# Side-chain swaps in a minibinder against an ArsR family regulator

The target was a bacterial ArsR family transcriptional regulator.

Target sequence: MGTYQEGLGALGDPTRRAIFERLGRGPCAVGELAAELPVSRPAVSQHLKVLVRVGLVTCEAVGTRRVYRLDPQGVDALRTYFEHFWTQALTGFSQAVEAPPREDNDT

Starting binder sequence: SNLRPGETRRERRARLRVALRELRRLDREYRAAARAARDGAEVFLIILRFLVRFRRILERYGDDEAKRQFETPNFAAFFAAQ

Predicted complex (target, then binder):
């Protein structure tokens, strides 16, 4: 399951990014997110389901409430994936710029 | 061939050198911002902002091959939502 790769696509949605950013400041229930963001409670719940599915968020029962939080392993995996990709892209581009001309090049 | 219409091989090399300079500048900016970030969520939000700038550099100066590396389903979905 390539959940960390799917996380980048999931965070393309601005509302899901706002939810993700709020969870960076600490765990939060659906009602608290809906109160703090211009997003209905059903929409918040739907966005959280996506974030859980892609491995960026977990939830746990705390009494009668479900509390959502960033999954540190999922966030770190996505960061590591990006940085590996970034390093490879920069290295590959640098090599392409500096490579000698191919035998079929013209002047 | 990765030549643009009407472009010579020398002109392509010059264009790619500009792209490389801009990418190295972006890399330095990313590293500085990531070091200043307070937590992993902030680092990841920095990554999202920098991906847009990276795509712009590739579209403006890069080869079609480089642009295809960013056309994975996940990157495509991210950029379509911007």
């Amino acid at each position: 399951m390539g959940t960390y790769q799917e996380g980048l696509g999931a965070l393309g949605d601005p509302t899901r990014r706002a939810i993700f950013e709020r969870l960076g400041r600490g765990p939060c229930a659906v009602g608290e997110l809906a109160a703090e963001l211009p997003v209905s409670r059903p929409a918040v719940s739907q966005h959280l389901k996506v974030l859980v599915r892609v491995g960026l968020v977990t939830c746990e029962a705390v009494g009668t409430r479900r509390v959502y939080r960033l999954d540190p392993q999922g966030v770190d995996a996505l960061r590591t994936y990006f940085e590996h990709f970034w390093t490879q892209a920069l290295t590959g581009f640098s090599q392409a710029v500096e490579a000698p001309p191919r035998e079929d090049n013209d002047t | 061939s990765n030549l643009r219409p009407g472009e010579t091989r020398r002109e392509r090399r010059a264009r790619l050198r500009v792209a490389l300079r801009e990418l190295r500048r972006l890399d330095r900016e990313y590293r500085a911002a990531a070091r200043a970030a307070r937590d992993g969520a902030e680092v990841f939000l920095i990554i999202l902002r920098f991906l847009v700038r990276f795509r712009r550099i590739l579209e403006r100066y890069g080869d079609d091959e480089a642009k295809r590396q960013f056309e994975t389903p996940n990157f495509a979905a991210f950029f379509a939502a911007q």

All structures and binding outcomes here were predicted rather than measured, so experiments might show something different.

## p.Arg9Leu

The p.Arg9Leu mutant, altered in binder helix 1, ranked about level with the starting design. Arg9 had only grazed Asn105 and Asp106 in the target's tail, and leucine found no steady partner. Although some contacts shifted elsewhere, the position appeared to contribute little, and the swap was not kept.

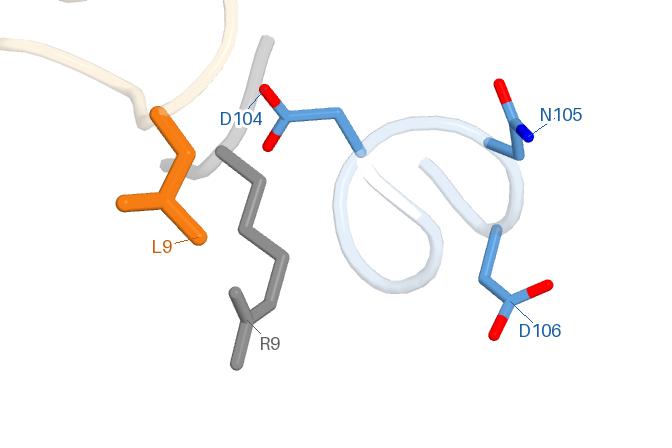
The p.Arg9Leu swap, with the old side chain in gray, the new one in orange, and target Asp104, Asn105 and Asp106 in blue. Only one of the repeated predictions is pictured each time, with dashes for its possible hydrogen bonds; only those that persist from model to model count as bonds in the text.

## p.Ala81His

In helix 4, p.Ala81His left the ranking essentially unchanged. Alanine had rested against target Gly12, and the larger histidine extended that contact to target Asp13 and Pro14. Covering more of this surface brought no predicted benefit, so Ala81 stayed.

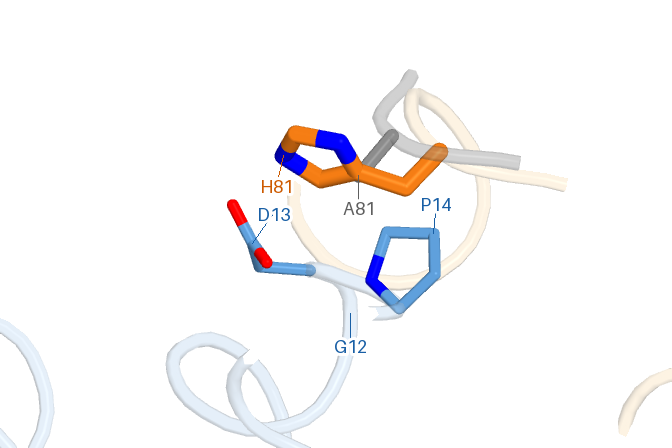
The p.Ala81His swap beside target Gly12, Asp13 and Pro14.

## p.Phe75His

The helix 4 swap p.Phe75His ranked about the same as the start and was set aside. Histidine lay against target Leu8 and Phe85, just as phenylalanine had. A smaller, more polar ring could apparently stand in at this hydrophobic patch.

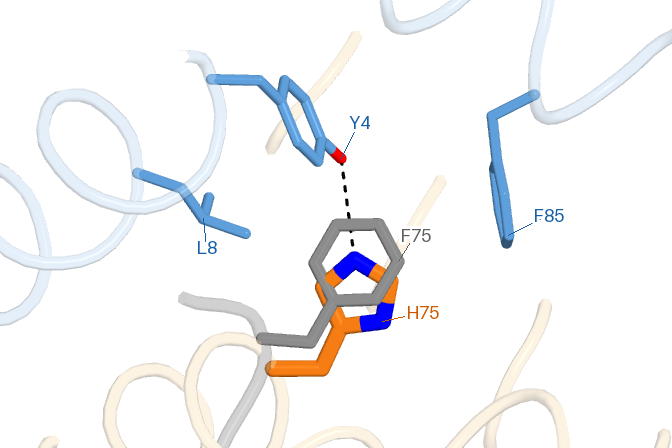
The p.Phe75His swap with target Tyr4, Leu8 and Phe85.

## p.Gln69Val

With p.Gln69Val in helix 3, the binder ranked neither higher nor lower. Glutamine had only brushed target Phe85 and Ala89, whereas valine settled against Phe85. Elsewhere, binder Tyr30 lost contact with target Phe82. The new nonpolar contact gave no net advantage, and Gln69 was retained.

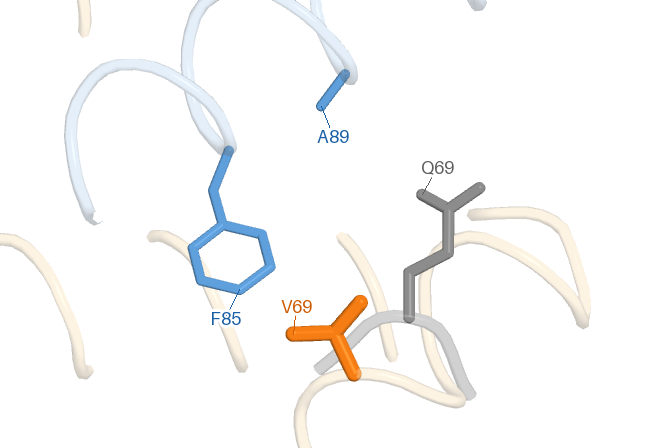
The p.Gln69Val swap near target Phe85 and Ala89.

## p.Phe75Met

The p.Phe75Met mutant ranked alongside the starting design and was not carried forward. Flexible methionine preserved the ring's contact with target Phe85 but gave up Leu8, while other binder contacts rearranged along the target from Trp86 to Phe93. This suggested that position 75 needed neither an aromatic ring nor the reach to Leu8.

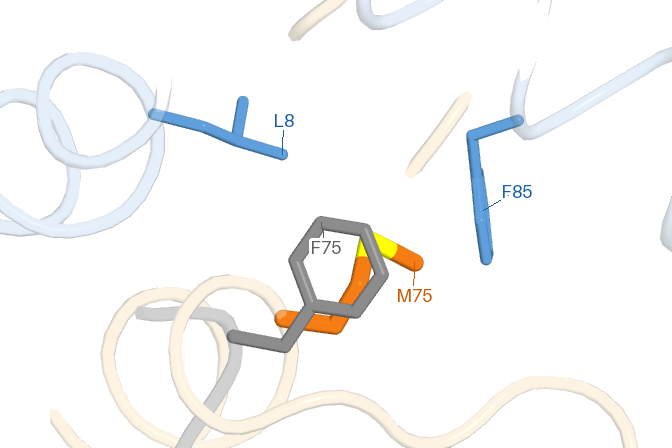
The p.Phe75Met swap with target Leu8 and Phe85.

## p.Phe70Ala

Trimming a helix 3 side chain by p.Phe70Ala made no real difference to the rank. Phenylalanine had leaned on target Phe85, while alanine made only glancing contact with Phe85 and Ala89. The ring seemed dispensable, but removing it gained nothing and Phe70 stayed.

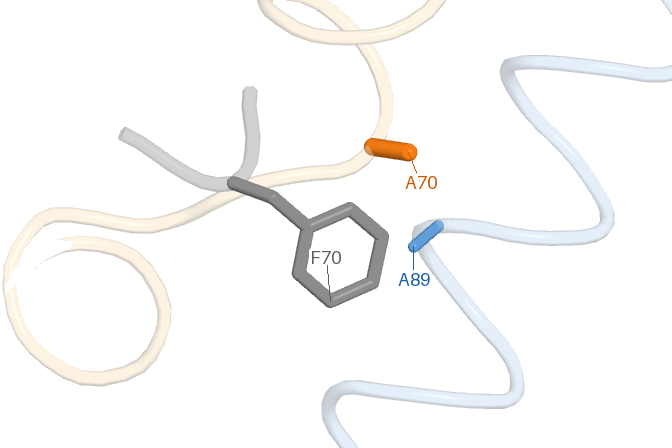
The p.Phe70Ala swap near target Ala89, with the old binder superimposed on the new pose.

## p.Phe78Asn

The p.Phe78Asn mutant in helix 4 ranked on a par with the start. Phenylalanine had covered target Leu8, Leu11 and Gly12, whereas the small, polar asparagine left that patch and scarcely reached Gln5. Other contacts changed too, with binder Gln69 meeting target Phe93 and binder Phe70 meeting target Trp86 and Ala89. These may have offset the loss, or the patch may have mattered little. The swap was dropped.

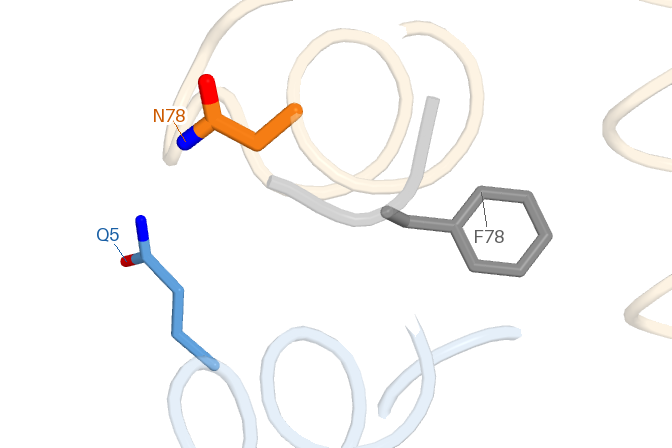
The p.Phe78Asn swap near target Gln5, with the old binder overlaid on the new pose.

## p.Phe44Arg

In helix 2, p.Phe44Arg ranked lower than the starting design, which remained the best design so far. Phenylalanine had sat among target Leu11, Phe20 and Leu78. Arginine kept Phe20 and reached target Val75 but lost both leucines, and the binder shifted on the target. A long, charged side chain was probably a poor match for this nonpolar site, where it would have to shed water with little in return.

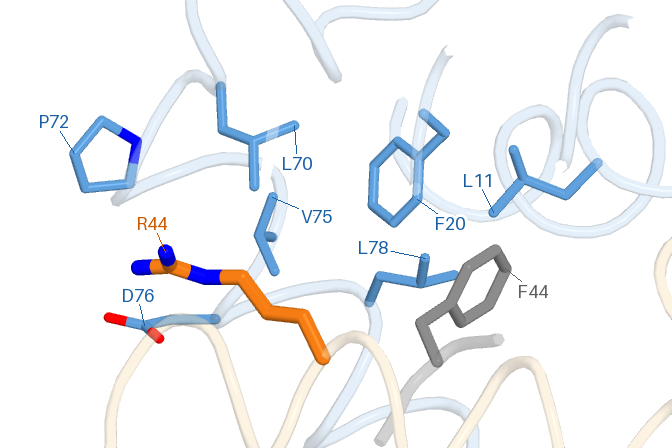
The p.Phe44Arg swap among target residues including Leu11, Phe20, Val75 and Leu78.

## p.Ile47Gln

The helix 2 mutant p.Ile47Gln ranked far higher than the start and became the best design so far. Like isoleucine, glutamine lay against target Arg79 and Phe82, but its amide also formed a hydrogen bond to the backbone of Arg79. Nearby, binder Ala41 gained contact with target Phe20 and binder Leu48 with target Leu11, while the packing of binder Tyr30 moved from target Glu83 to Trp86. Adding a directional bond without sacrificing the position's packing was a likely source of the gain.

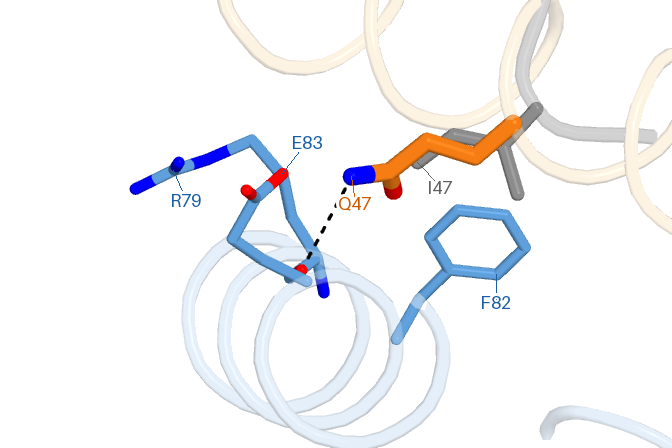
The p.Ile47Gln swap with target Arg79, Phe82 and Glu83.

## p.Gln47Met

Applied to the new Gln47 design, p.Gln47Met ranked far lower and was rejected. Methionine, similar to glutamine in length, still touched target Arg79 and Phe82 but could not donate the backbone hydrogen bond. Binder Ala41 also parted from target Phe20. The result pointed to the amide, more than side-chain reach, as the useful feature.

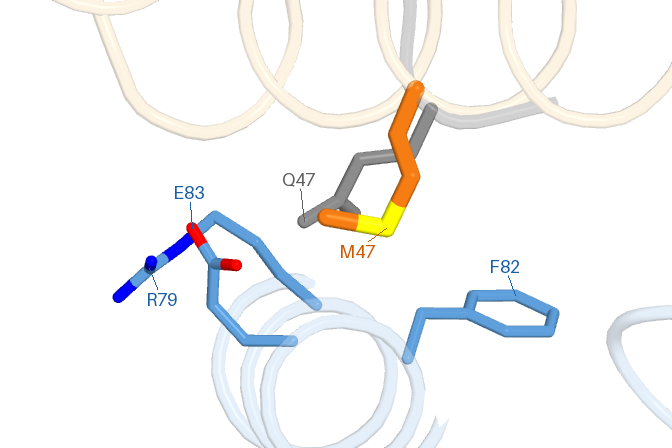
The p.Gln47Met swap beside target Arg79, Phe82 and Glu83.

## p.Phe78Trp

Enlarging a helix 4 ring with p.Phe78Trp produced a rank similar to that of the best design so far. Tryptophan kept the contacts with target Leu11 and Gly12 and exchanged Leu8 for Arg17, while binder Gln82 lost its hydrogen bond to the target Gly12 backbone. Since asparagine had also been neutral, position 78 appeared tolerant of both size and polarity. Phe78 was retained.

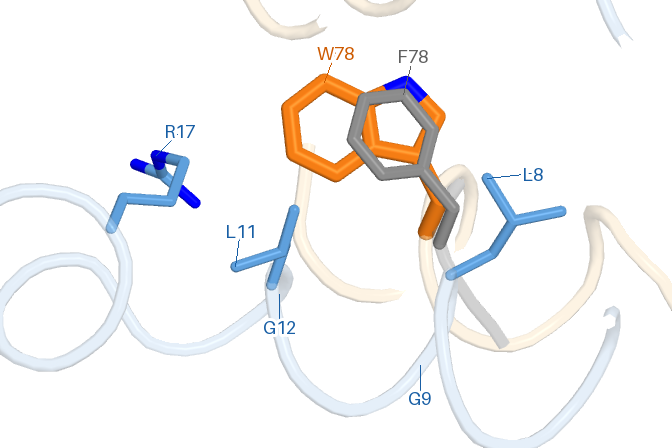
The p.Phe78Trp swap with target Leu8, Gly9, Leu11, Gly12 and Arg17.

## p.Gln47Val

The p.Gln47Val mutant ranked much lower than the best design so far, so Gln47 stayed. The short valine reached target Phe82 but lost both the hydrogen bond and the packing with Arg79. Isoleucine, methionine and valine all lacked that bond and all fell well below glutamine, supporting the inference that hydrophobic contact alone served this site less well.

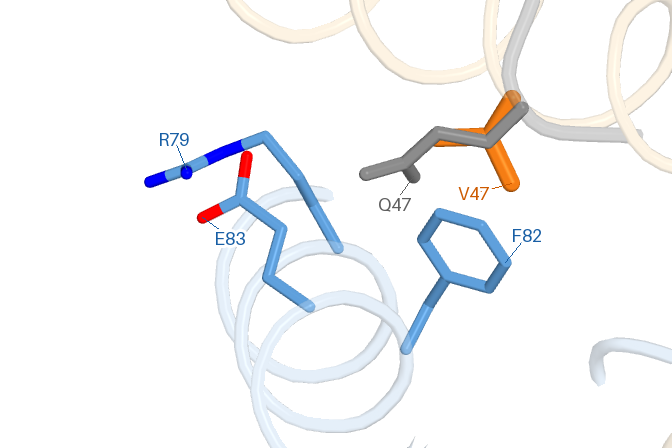
The p.Gln47Val swap near target Arg79, Phe82 and Glu83.

## p.Phe44Val

With p.Phe44Val in helix 2, the binder ranked higher, and the swap joined Gln47 in the best design so far. Valine held on to target Phe20 and Leu78, released Leu11 and added Arg79. Binder Leu45 and Leu48 gained contact with target Arg17, and binder Arg31 formed a hydrogen bond to target Thr87. A compact side chain may have let the helix seat better while, unlike arginine, keeping the site nonpolar.

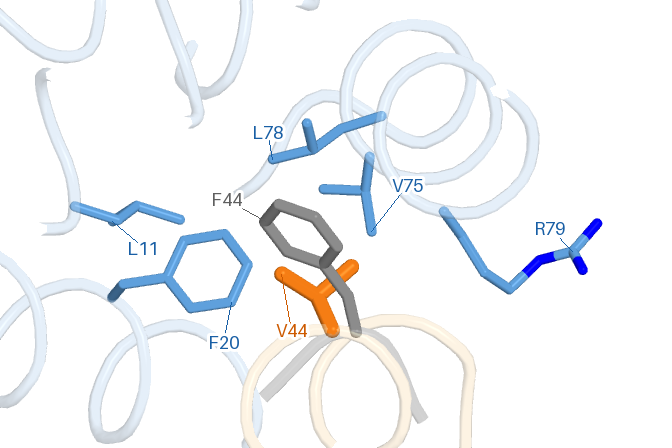
The p.Phe44Val swap among target Leu11, Phe20, Val75, Leu78 and Arg79.

## p.Phe50Val

Further along helix 2, p.Phe50Val did not appreciably move the rank. Phenylalanine had contacted target Trp86, and valine touched both Trp86 and Phe82. Binder Phe54 gained contact with target Phe85, but the bond from binder Arg31 to target Thr87 disappeared. These and other exchanges seemed to balance, and the swap was not adopted.

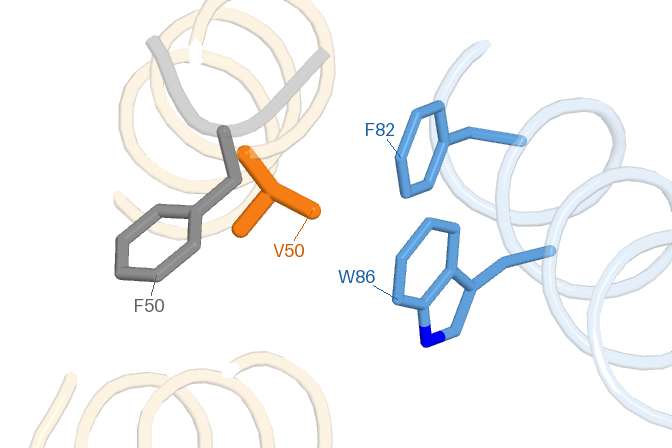
The p.Phe50Val swap with target Phe82 and Trp86.

## p.Phe75Val

The helix 4 swap p.Phe75Val ranked higher than the best design so far and was carried forward with Val44 and Gln47. Valine stayed against target Phe85 and gave up Leu8. Binder Asn74 gained a hydrogen bond to target Tyr81, and the backbones of binder Gln82 and target Gly12 became hydrogen-bonded.

Leaving Leu8 was unlikely to be the whole explanation, because methionine had done so without benefit. The shorter valine may have allowed its neighbors to bond, although histidine and methionine had been tried in the starting design and were not strictly comparable.

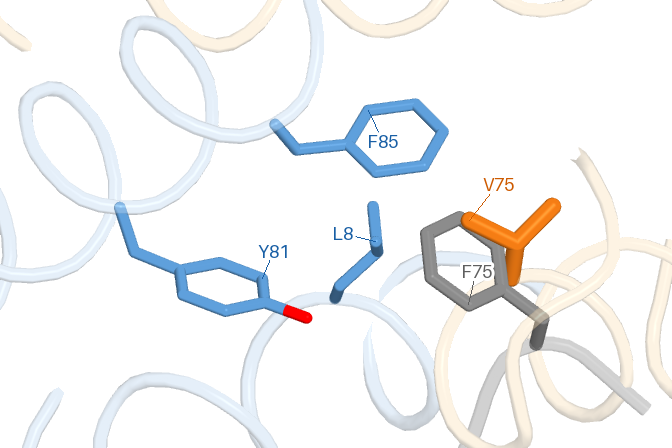
The p.Phe75Val swap beside target Leu8, Tyr81 and Phe85.

## p.Arg24Ile

In helix 1, p.Arg24Ile ranked about even with the best design so far and was not kept. Arginine had made a hydrogen bond to target Ser94 and a salt bridge with Glu98. Isoleucine lost both and only skimmed target Leu90. The contacts did not explain the steady rank, though such polar pairs can be worth little when water competes for them.

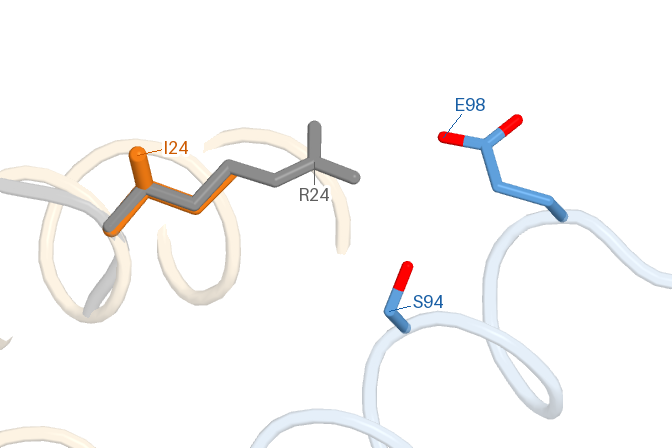
The p.Arg24Ile swap with target Ser94 and Glu98.

## p.Leu51Phe

The p.Leu51Phe mutant in helix 2 ranked far lower than the best design so far and was discarded. Both side chains contacted target Phe82 and Phe85, so the immediate partners did not account for the drop. However, the hydrogen bond from binder Asn74 to target Tyr81 gave way to one with the target Gln5 backbone, and binder Gln82 lost its backbone bond to target Gly12. The bulkier, stiffer ring may have crowded the aromatic patch and disturbed the seating of helix 4.

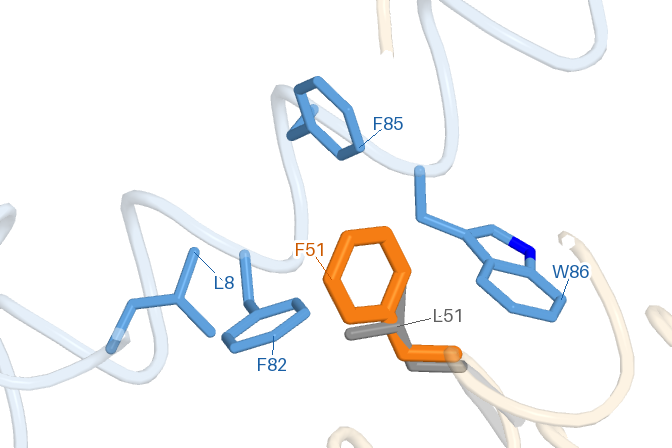
The p.Leu51Phe swap among target Leu8, Phe82, Phe85 and Trp86.

## p.Gln82Ala

At the binder's C-terminus, p.Gln82Ala left the rank about where it was. Alanine made the same hydrogen bond to target Gly12 as glutamine had. Because that bond joined the two backbones, the side chain probably mattered little. Gln82 was retained.

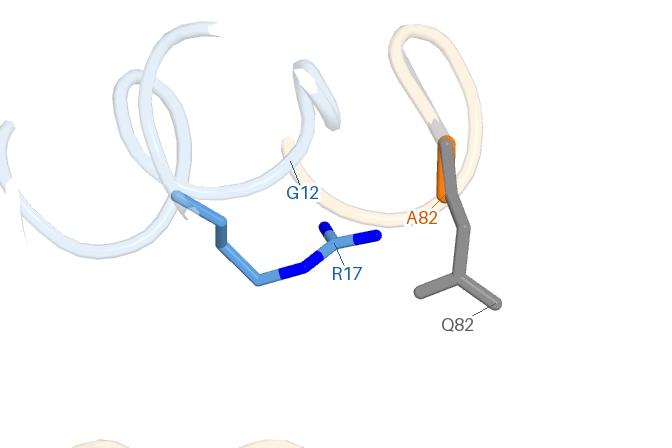
The p.Gln82Ala swap near target Gly12 and Arg17.

## The design combining p.Phe44Val, p.Ile47Gln and p.Phe75Val

The best design overall carried these three swaps. It ranked far higher than the start, and its interface was predicted with confidence.

Final binder sequence: SNLRPGETRRERRARLRVALRELRRLDREYRAAARAARDGAEVVLIQLRFLVRFRRILERYGDDEAKRQFETPNVAAFFAAQ

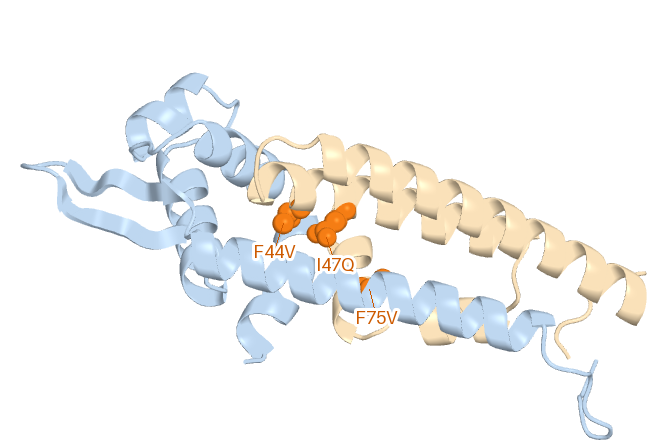
The whole final complex, with the target in pale blue, the binder in pale orange and the side chains that differ from the start as orange spheres.

## What the predictions favored

The modelled interface rested largely on a hydrophobic stretch of target helix. Binder Leu16, Ala19, Leu20 and Leu23 covered the region of target Phe93 and Val97, while binder Leu26, Tyr30, Phe50 and Phe54 surrounded target Trp86. Of these binder residues only Phe50 was varied, so the importance of the rest was inferred from contacts alone.

The clearest preferences lay in binder helix 2. The predictions favored glutamine at position 47, where it could bond to the target Arg79 backbone while resting against Phe82. They favored a compact, nonpolar valine at position 44, facing target Phe20, and leucine over phenylalanine at position 51, against target Phe82 and Phe85. In helix 4, valine was preferred to phenylalanine at position 75, next to target Phe85. The swaps tried at binder positions 9, 24, 50, 69, 70, 78, 81 and 82 were neutral, even where they added contacts or removed a salt bridge.

For predicted binding, the choices to avoid were a purely hydrophobic side chain at binder position 47, arginine at position 44 and a bulky aromatic ring at position 51.